Scientist: The target is a CAP domain-containing protein from Priestia: MKSRSSKSKRIANSVTEYQSKKSRISKVSNSADFSFPHQSFQEQVVALVNVERKRPDIAPLMINLNLSKVANLKAADMRDNNYFSHYSPQYGTPFEMLKNFGGSYQYAAENIAAGYITPQAAFEGWKNSPSHYASMLNANYKYTGIGYVLGLESNRYKAYWVQLFKG

The starting nanobody, numbered sequentially along its chain, is: QVQLQESGGGLVQPGGSLRLSCAASGRTFSTSAMSWFRQAPGKEREFVAVARPGGGGTFYADSVQGRFTVSRDDAKNTVYLQMNSLKPEDTAVYYCAIEVLLSEFSAREYWGQGTQVTVSS

Modelled complex:
Amino acid sequence: MKSRSSKSKRIANSVTEYQSKKSRISKVSNSADFSFPHQSFQEQVVALVNVERKRPDIAPLMINLNLSKVANLKAADMRDNNYFSHYSPQYGTPFEMLKNFGGSYQYAAENIAAGYITPQAAFEGWKNSPSHYASMLNANYKYTGIGYVLGLESNRYKAYWVQLFKG
Amino acid sequence: QVQLQESGGGLVQPGGSLRLSCAASGRTFSTSAMSWFRQAPGKEREFVAVARPGGGGTFYADSVQGRFTVSRDDAKNTVYLQMNSLKPEDTAVYYCAIEVLLSEFSAREYWGQGTQVTVSS
Repeated sequence: MKSRSSKSKRIANSVTEYQSKKSRISKVSNSADFSFPHQSFQEQVVALVNVERKRPDIAPLMINLNLSKVANLKAADMRDNNYFSHYSPQYGTPFEMLKNFGGSYQYAAENIAAGYITPQAAFEGWKNSPSHYASMLNANYKYTGIGYVLGLESNRYKAYWVQLFKG
Repeated sequence: QVQLQESGGGLVQPGGSLRLSCAASGRTFSTSAMSWFRQAPGKEREFVAVARPGGGGTFYADSVQGRFTVSRDDAKNTVYLQMNSLKPEDTAVYYCAIEVLLSEFSAREYWGQGTQVTVSS
């Protein structure tokens, strides 16, 4: 699955198992290092998702700054530690990250993607995956945040995307 | 359906101790993370501690590390928070939360109604 890619794009259907054997919850830095050009990408993805939500008359998602910071931390974590999984060796599960940094929720989910270099392409990758698309249309979520980072030369993927949802 | 009931809150002097309990009903939660959060007046609800399932350990917010201990009793479907060396800054409504995975990438968190802890001389 991982190591053999060439110029691949990836949607995270791989739920490699959620096993909390040795995971540790660590704090997210509160410095806002994701704000500059990639806020436009976040707005573009969320606008596309909200078009999809309008058709079945589901309320639009609202961008939540804390979710965006956590999503960007996750995207950077995958880039810097060269993995692609919902489970972070450093931060644990998405839900552990949310407990530490993202505030309370009744429902939460995470979509991840890699290799896409535009917001439209990442959105289409998720839309064409039934499980990721179901997250976009789930009426229990009210808030979202998008993380995006460019890959390093040593990375397998040119970019990493995270969308967090909560309600 | 799932219901969570906290107990053990109250008024205590600085330096004192309290033990909170949260009993869950409706199903067993031996495979779920069990957590405590708190909300002081005018503040956002913040994480306090988590007891992971299956011997996966515990984790604490910096502000309570070394003073609070979270534990769980899976046979009683209950999570506890032992609070020692309490400070006025610990005054808050304390909520228990239990995480249920709905899929590999989605979860629901159940919440209790909270119990008041007041640390005042």

Colleague: Every structure and outcome here is a computed prediction, with no measurement to confirm it.

Scientist: What does A107Q do in the nanobody's CDR3?

Colleague: Ala107 rests against target Phe95 and forms a backbone hydrogen bond with target Ala108. With glutamine, computed binding goes down sharply. No reliable bound arrangement emerges, possibly because the longer side chain lacks room where the two backbones meet.

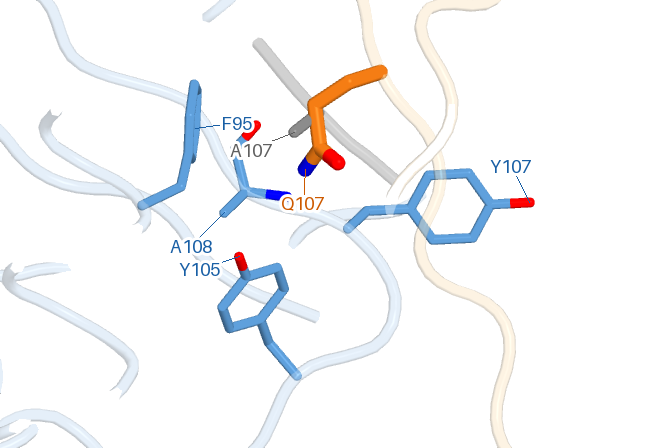
Mutation A107Q is laid onto the earlier pose, with the old side chain gray, the new one orange, and target Phe95, Tyr105, Tyr107 and Ala108 blue. Each close-up shows one of several predicted models, with close polar atoms joined by dashes; the description keeps to bonds found in a majority of the models.

Scientist: How about F105L, in the same loop?

Colleague: Phe105 lies against target His86 and Ser131, while its backbone pairs with target Glu110. This variant is expected to be a much weaker binder, and its position on the target is uncertain. Leucine may be a poor substitute for the broad, flat ring.

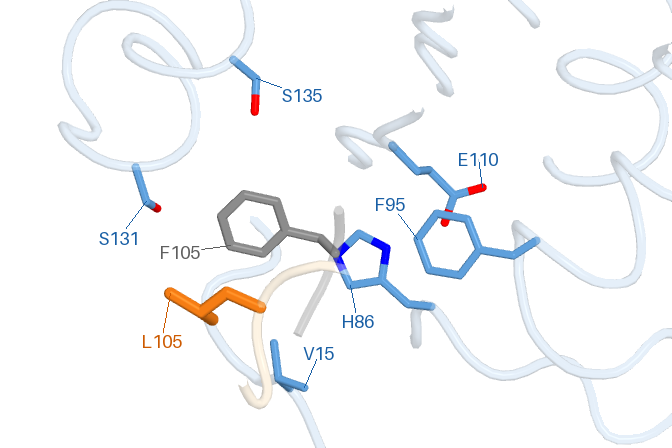
F105L is overlaid on the earlier pose near target His86, Phe95, Glu110 and Ser131.

Scientist: What happens with F59I, in CDR2?

Colleague: Phe59 touches target Asn100. Predicted affinity increases, and this variant becomes the incumbent, the design that further mutations build on. Ile59 contacts target Glu96 instead, and in the nanobody framework Arg45 now reaches target Ser104 and Phe47 reaches target Asn100. The smaller hydrophobic side chain may let the framework settle closer.

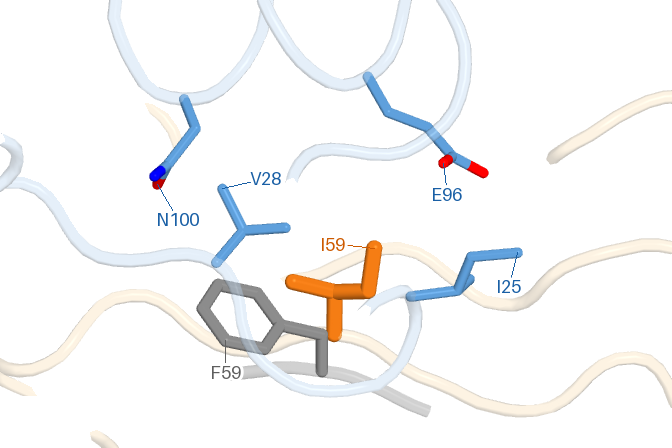
F59I is shown with target Ile25, Val28, Glu96 and Asn100.

Scientist: And the charge reversal E104K, in CDR3?

Colleague: Glu104 only grazes target His86 and Phe95. Predicted affinity decreases steeply with lysine, and the complex cannot be modelled with confidence. Such faint original contacts do not explain so large a loss.

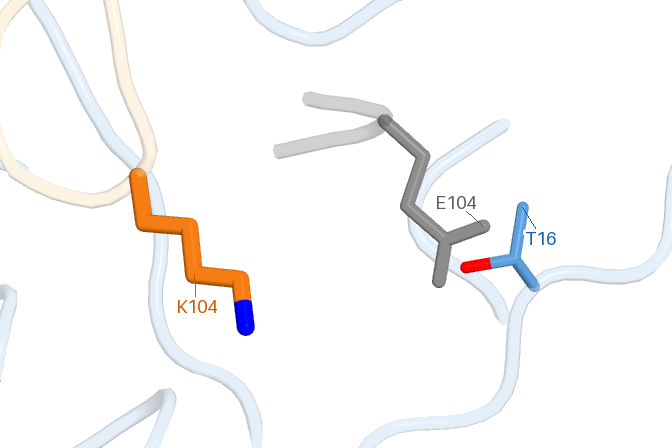
E104K is laid onto the earlier pose beside target Thr16.

Scientist: R108K keeps its charge. How does it fare?

Colleague: Arg108, in CDR3, leans on target Tyr107 and hydrogen bonds to it. Computed binding goes up, so R108K joins F59I in the incumbent. Lys108 makes the same kinds of contact with the same tyrosine, which leaves the gain unexplained.

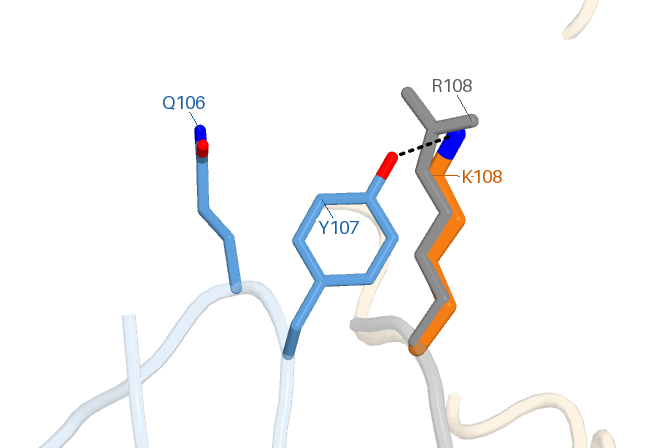
R108K appears with target Gln106 and Tyr107.

Scientist: What about A33N, in CDR1?

Colleague: Ala33 has no consistent contact with the target. The variant is expected to be a stronger binder, and the incumbent now carries A33N too. Asn33 hydrogen bonds to target Glu96. The likely benefit is an amide that can donate to the carboxylate, which alanine's methyl group cannot do.

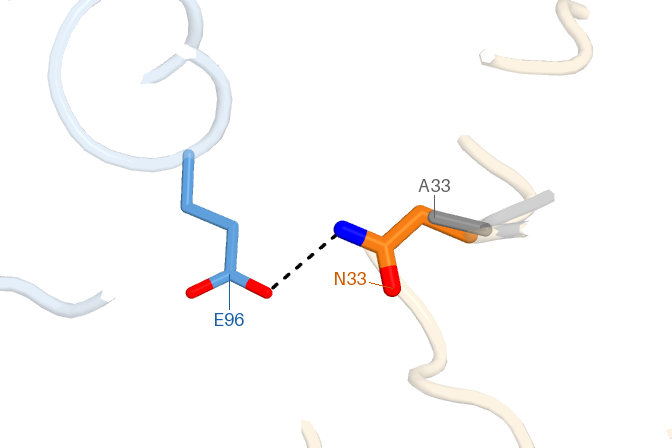
A33N is shown next to target Glu96.

Scientist: Two residues along, what does S35W do?

Colleague: Ser35 sits against target Lys99. Tryptophan sends computed binding far down, leaving no dependable model of the complex. Its double ring probably cannot fit in the space that serine occupies.

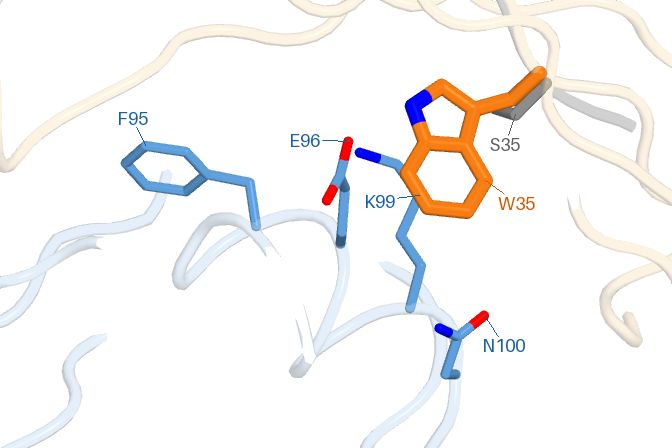
S35W is drawn with target Phe95, Glu96, Lys99 and Asn100.

Scientist: How does R52I, in CDR2, compare with the incumbent?

Colleague: Arg52 lies along target Glu96 and forms a salt bridge with it. There is a large decrease in predicted affinity. The binding geometry is unresolved, but isoleucine has no charge to offer, so the missing salt bridge is a plausible cause.

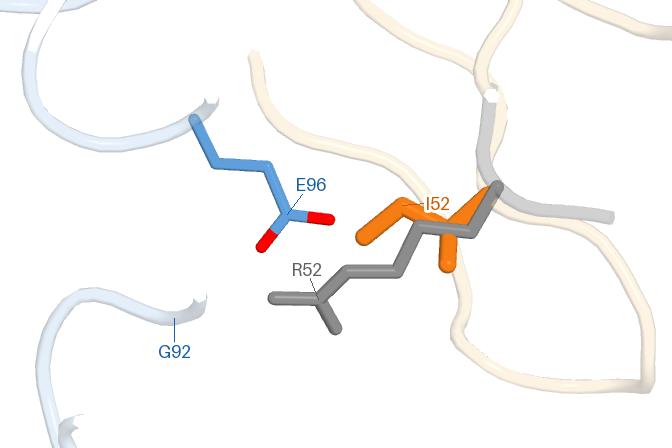
R52I is overlaid on the earlier pose with target Gly92 and Glu96.

Scientist: Back at nanobody position 59, what comes of I59Q?

Colleague: The incumbent's Ile59 presses against target Glu96. The glutamine variant is expected to be a far weaker binder. Gln59 hydrogen bonds to target Asn100, and nanobody Glu99 gains a hydrogen bond to target Tyr105. These apparently fail to make up for isoleucine's packing, perhaps because polar groups must give up water to form them.

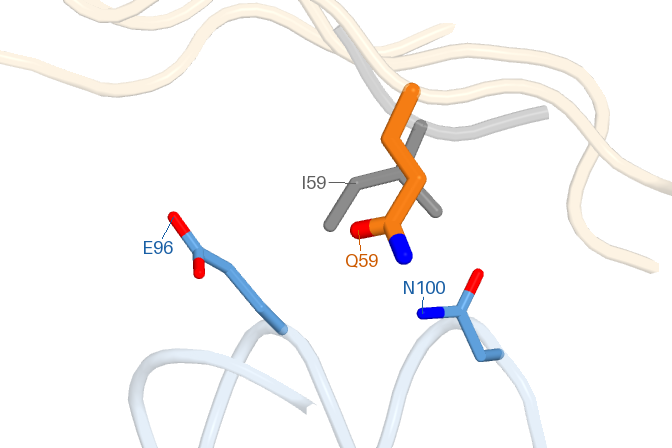
I59Q appears with target Glu96 and Asn100.

Scientist: What is the effect of E99A, in CDR3?

Colleague: Nanobody Glu99 touches target Phe95 and makes a salt bridge with target Lys99. Computed binding goes down a long way, and the variant has no trustworthy placement. Alanine presumably sacrifices both the charge pairing and much of the contact with the ring.

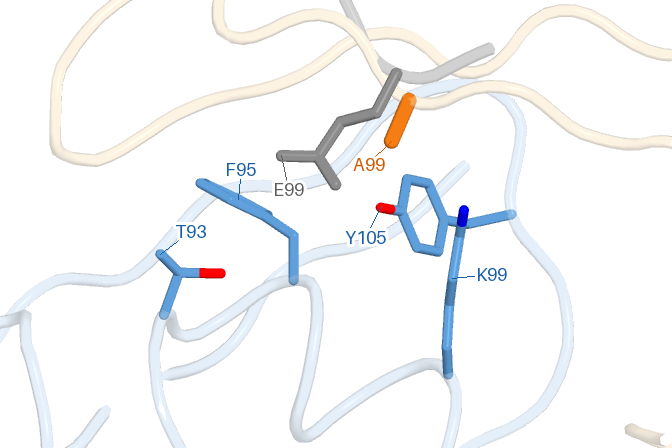
E99A is shown with target Thr93, Phe95, Lys99 and Tyr105.

Scientist: And R52L?

Colleague: This replaces the CDR2 arginine that pairs with target Glu96. Predicted affinity decreases greatly, with no clear bound structure. Leucine branches differently from isoleucine yet fares similarly, suggesting that the problem is the loss of arginine's charge or reach.

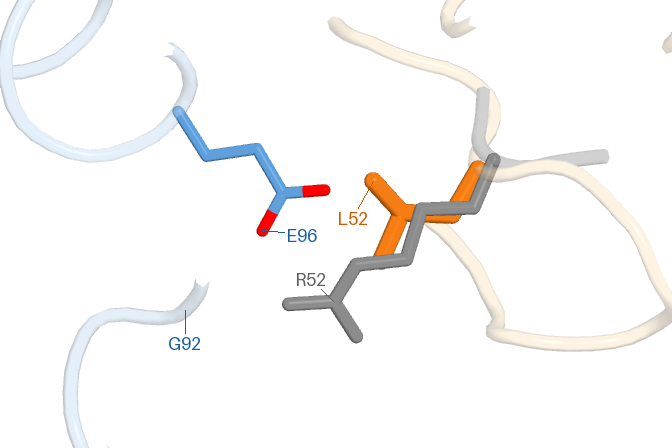
R52L is laid onto the earlier pose near target Gly92 and Glu96.

Scientist: What does F105I give?

Colleague: In the incumbent, Phe105 still contacts target His86 and Ser131 and bonds to the backbone of target Glu110. The mutation yields what is expected to be a much weaker binder. Ile105 retains those contacts and adds target His132, while nanobody Leu102 meets target Tyr107. Touching more residues seems to matter less than how the aromatic ring fits.

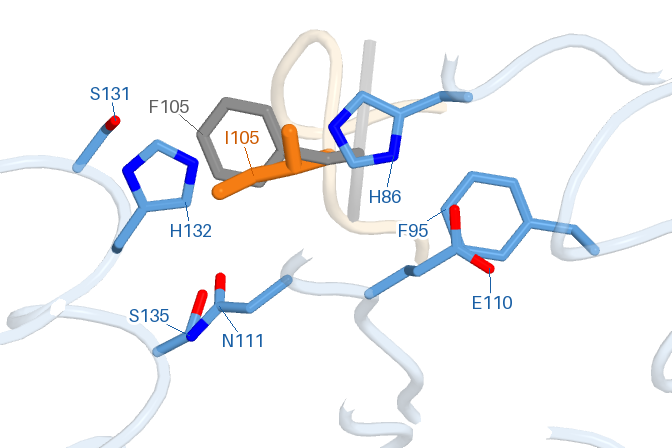
F105I is drawn among target His86, Glu110, Ser131 and His132.

Scientist: How does A107G turn out?

Colleague: It removes the methyl group of nanobody Ala107, the residue that touches target Phe95 and pairs with the backbone of target Ala108. Computed binding goes down heavily, and no convincing complex is predicted. Glycine may both lose packing and loosen the loop. Together with the glutamine result, this suggests that alanine's size suits the site.

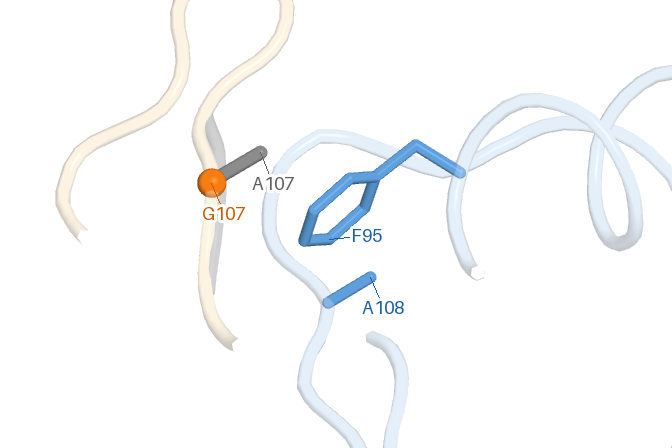
A107G appears beside target Phe95 and Ala108.

Scientist: What does F105L do now that the incumbent carries A33N, F59I and R108K?

Colleague: Phe105 has the same target partners, His86, Ser131 and the Glu110 backbone. Predicted affinity decreases, though less severely than when this mutation is made in the starting nanobody. Leu105 keeps those contacts here. The improved interface may hold the loop in place, while leucine still seems to fit less well than phenylalanine.

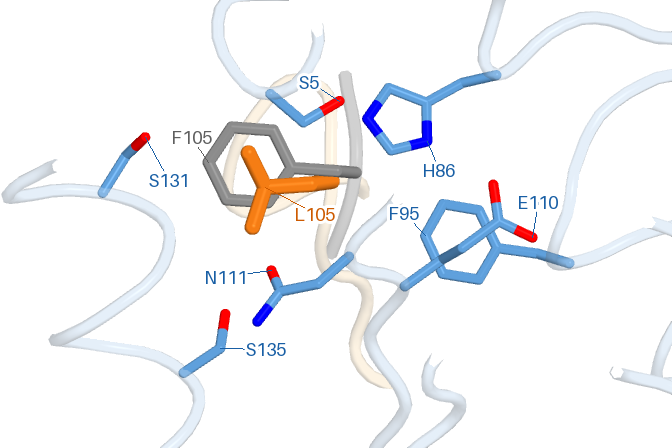
F105L is shown among target His86, Phe95, Glu110 and Ser131.

Scientist: R52T puts a polar residue in CDR2. What follows?

Colleague: Arg52 supplies both packing and a salt bridge at target Glu96. With threonine, the nanobody is expected to be a far weaker binder, and where it would sit is unclear. A short, neutral side chain probably cannot stand in for a long, positive one, even with a hydroxyl group.

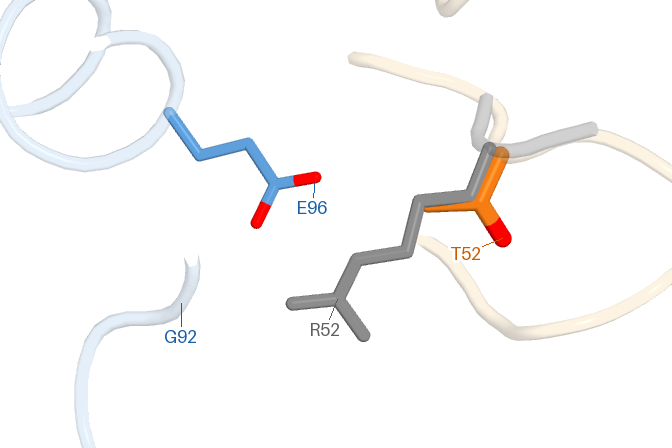
R52T is overlaid on the earlier pose beside target Gly92 and Glu96.

Scientist: And I59N, in the same loop?

Colleague: Ile59 rests on target Glu96. Computed binding goes down sharply with asparagine. Asn59 only brushes target Lys22 and Asn100, although nanobody Glu99 again picks up a hydrogen bond to target Tyr105. Both amides tried here lose the contact with target Glu96, which points to a preference for hydrophobic packing.

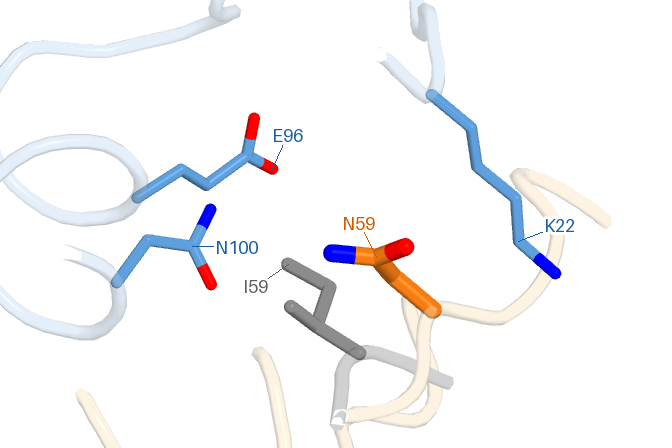
I59N is drawn with target Lys22, Glu96 and Asn100.

Scientist: Which design comes out best overall?

Colleague: The nanobody with A33N, F59I and R108K is expected to be a much stronger binder than the starting design, and its interface is modelled with confidence. Its sequence is: QVQLQESGGGLVQPGGSLRLSCAASGRTFSTSNMSWFRQAPGKEREFVAVARPGGGGTIYADSVQGRFTVSRDDAKNTVYLQMNSLKPEDTAVYYCAIEVLLSEFSAKEYWGQGTQVTVSS

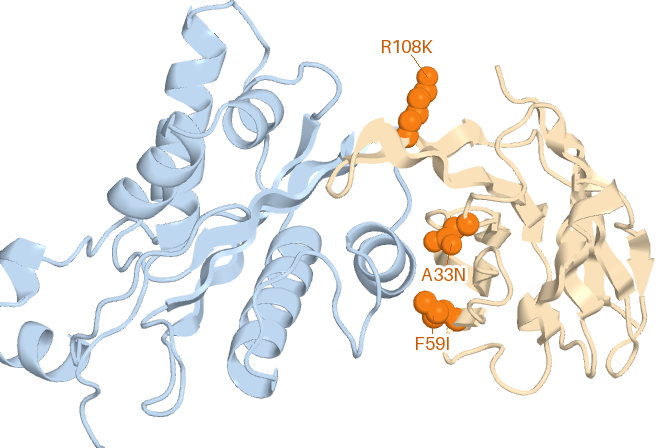
The whole final complex has the target in pale blue and the nanobody in pale orange, with the side chains changed by A33N, F59I and R108K as orange spheres.

Scientist: So what does this target want from a binder?

Colleague: The predictions favor a CDR3 that runs alongside the target's strand, with nanobody residues 105, 107 and 109 making backbone hydrogen bonds to target Glu110, Ala108 and Gln106, respectively. On that loop they prefer aromatic Phe105 against target His86 and Ser131, small Ala107 against target Phe95, and Lys108 over arginine beside target Tyr107.

They also favor matching the charges on the target's helix. Target Glu96 takes a salt bridge from nanobody Arg52, a hydrogen bond from Asn33 and hydrophobic contact from Ile59. Target Lys99 pairs with nanobody Glu99 and Glu109, with small Ser35 close by. The framework's Phe37, Arg45, Phe47 and Trp111 add further contact, though no variant tests them.

In the nanobody, the predictions argue against removing the charge at 52 or 99, swapping Glu104 for lysine, adding a bulky ring at 35, enlarging or trimming Ala107, trading Phe105 for an aliphatic residue, or placing an amide at 59.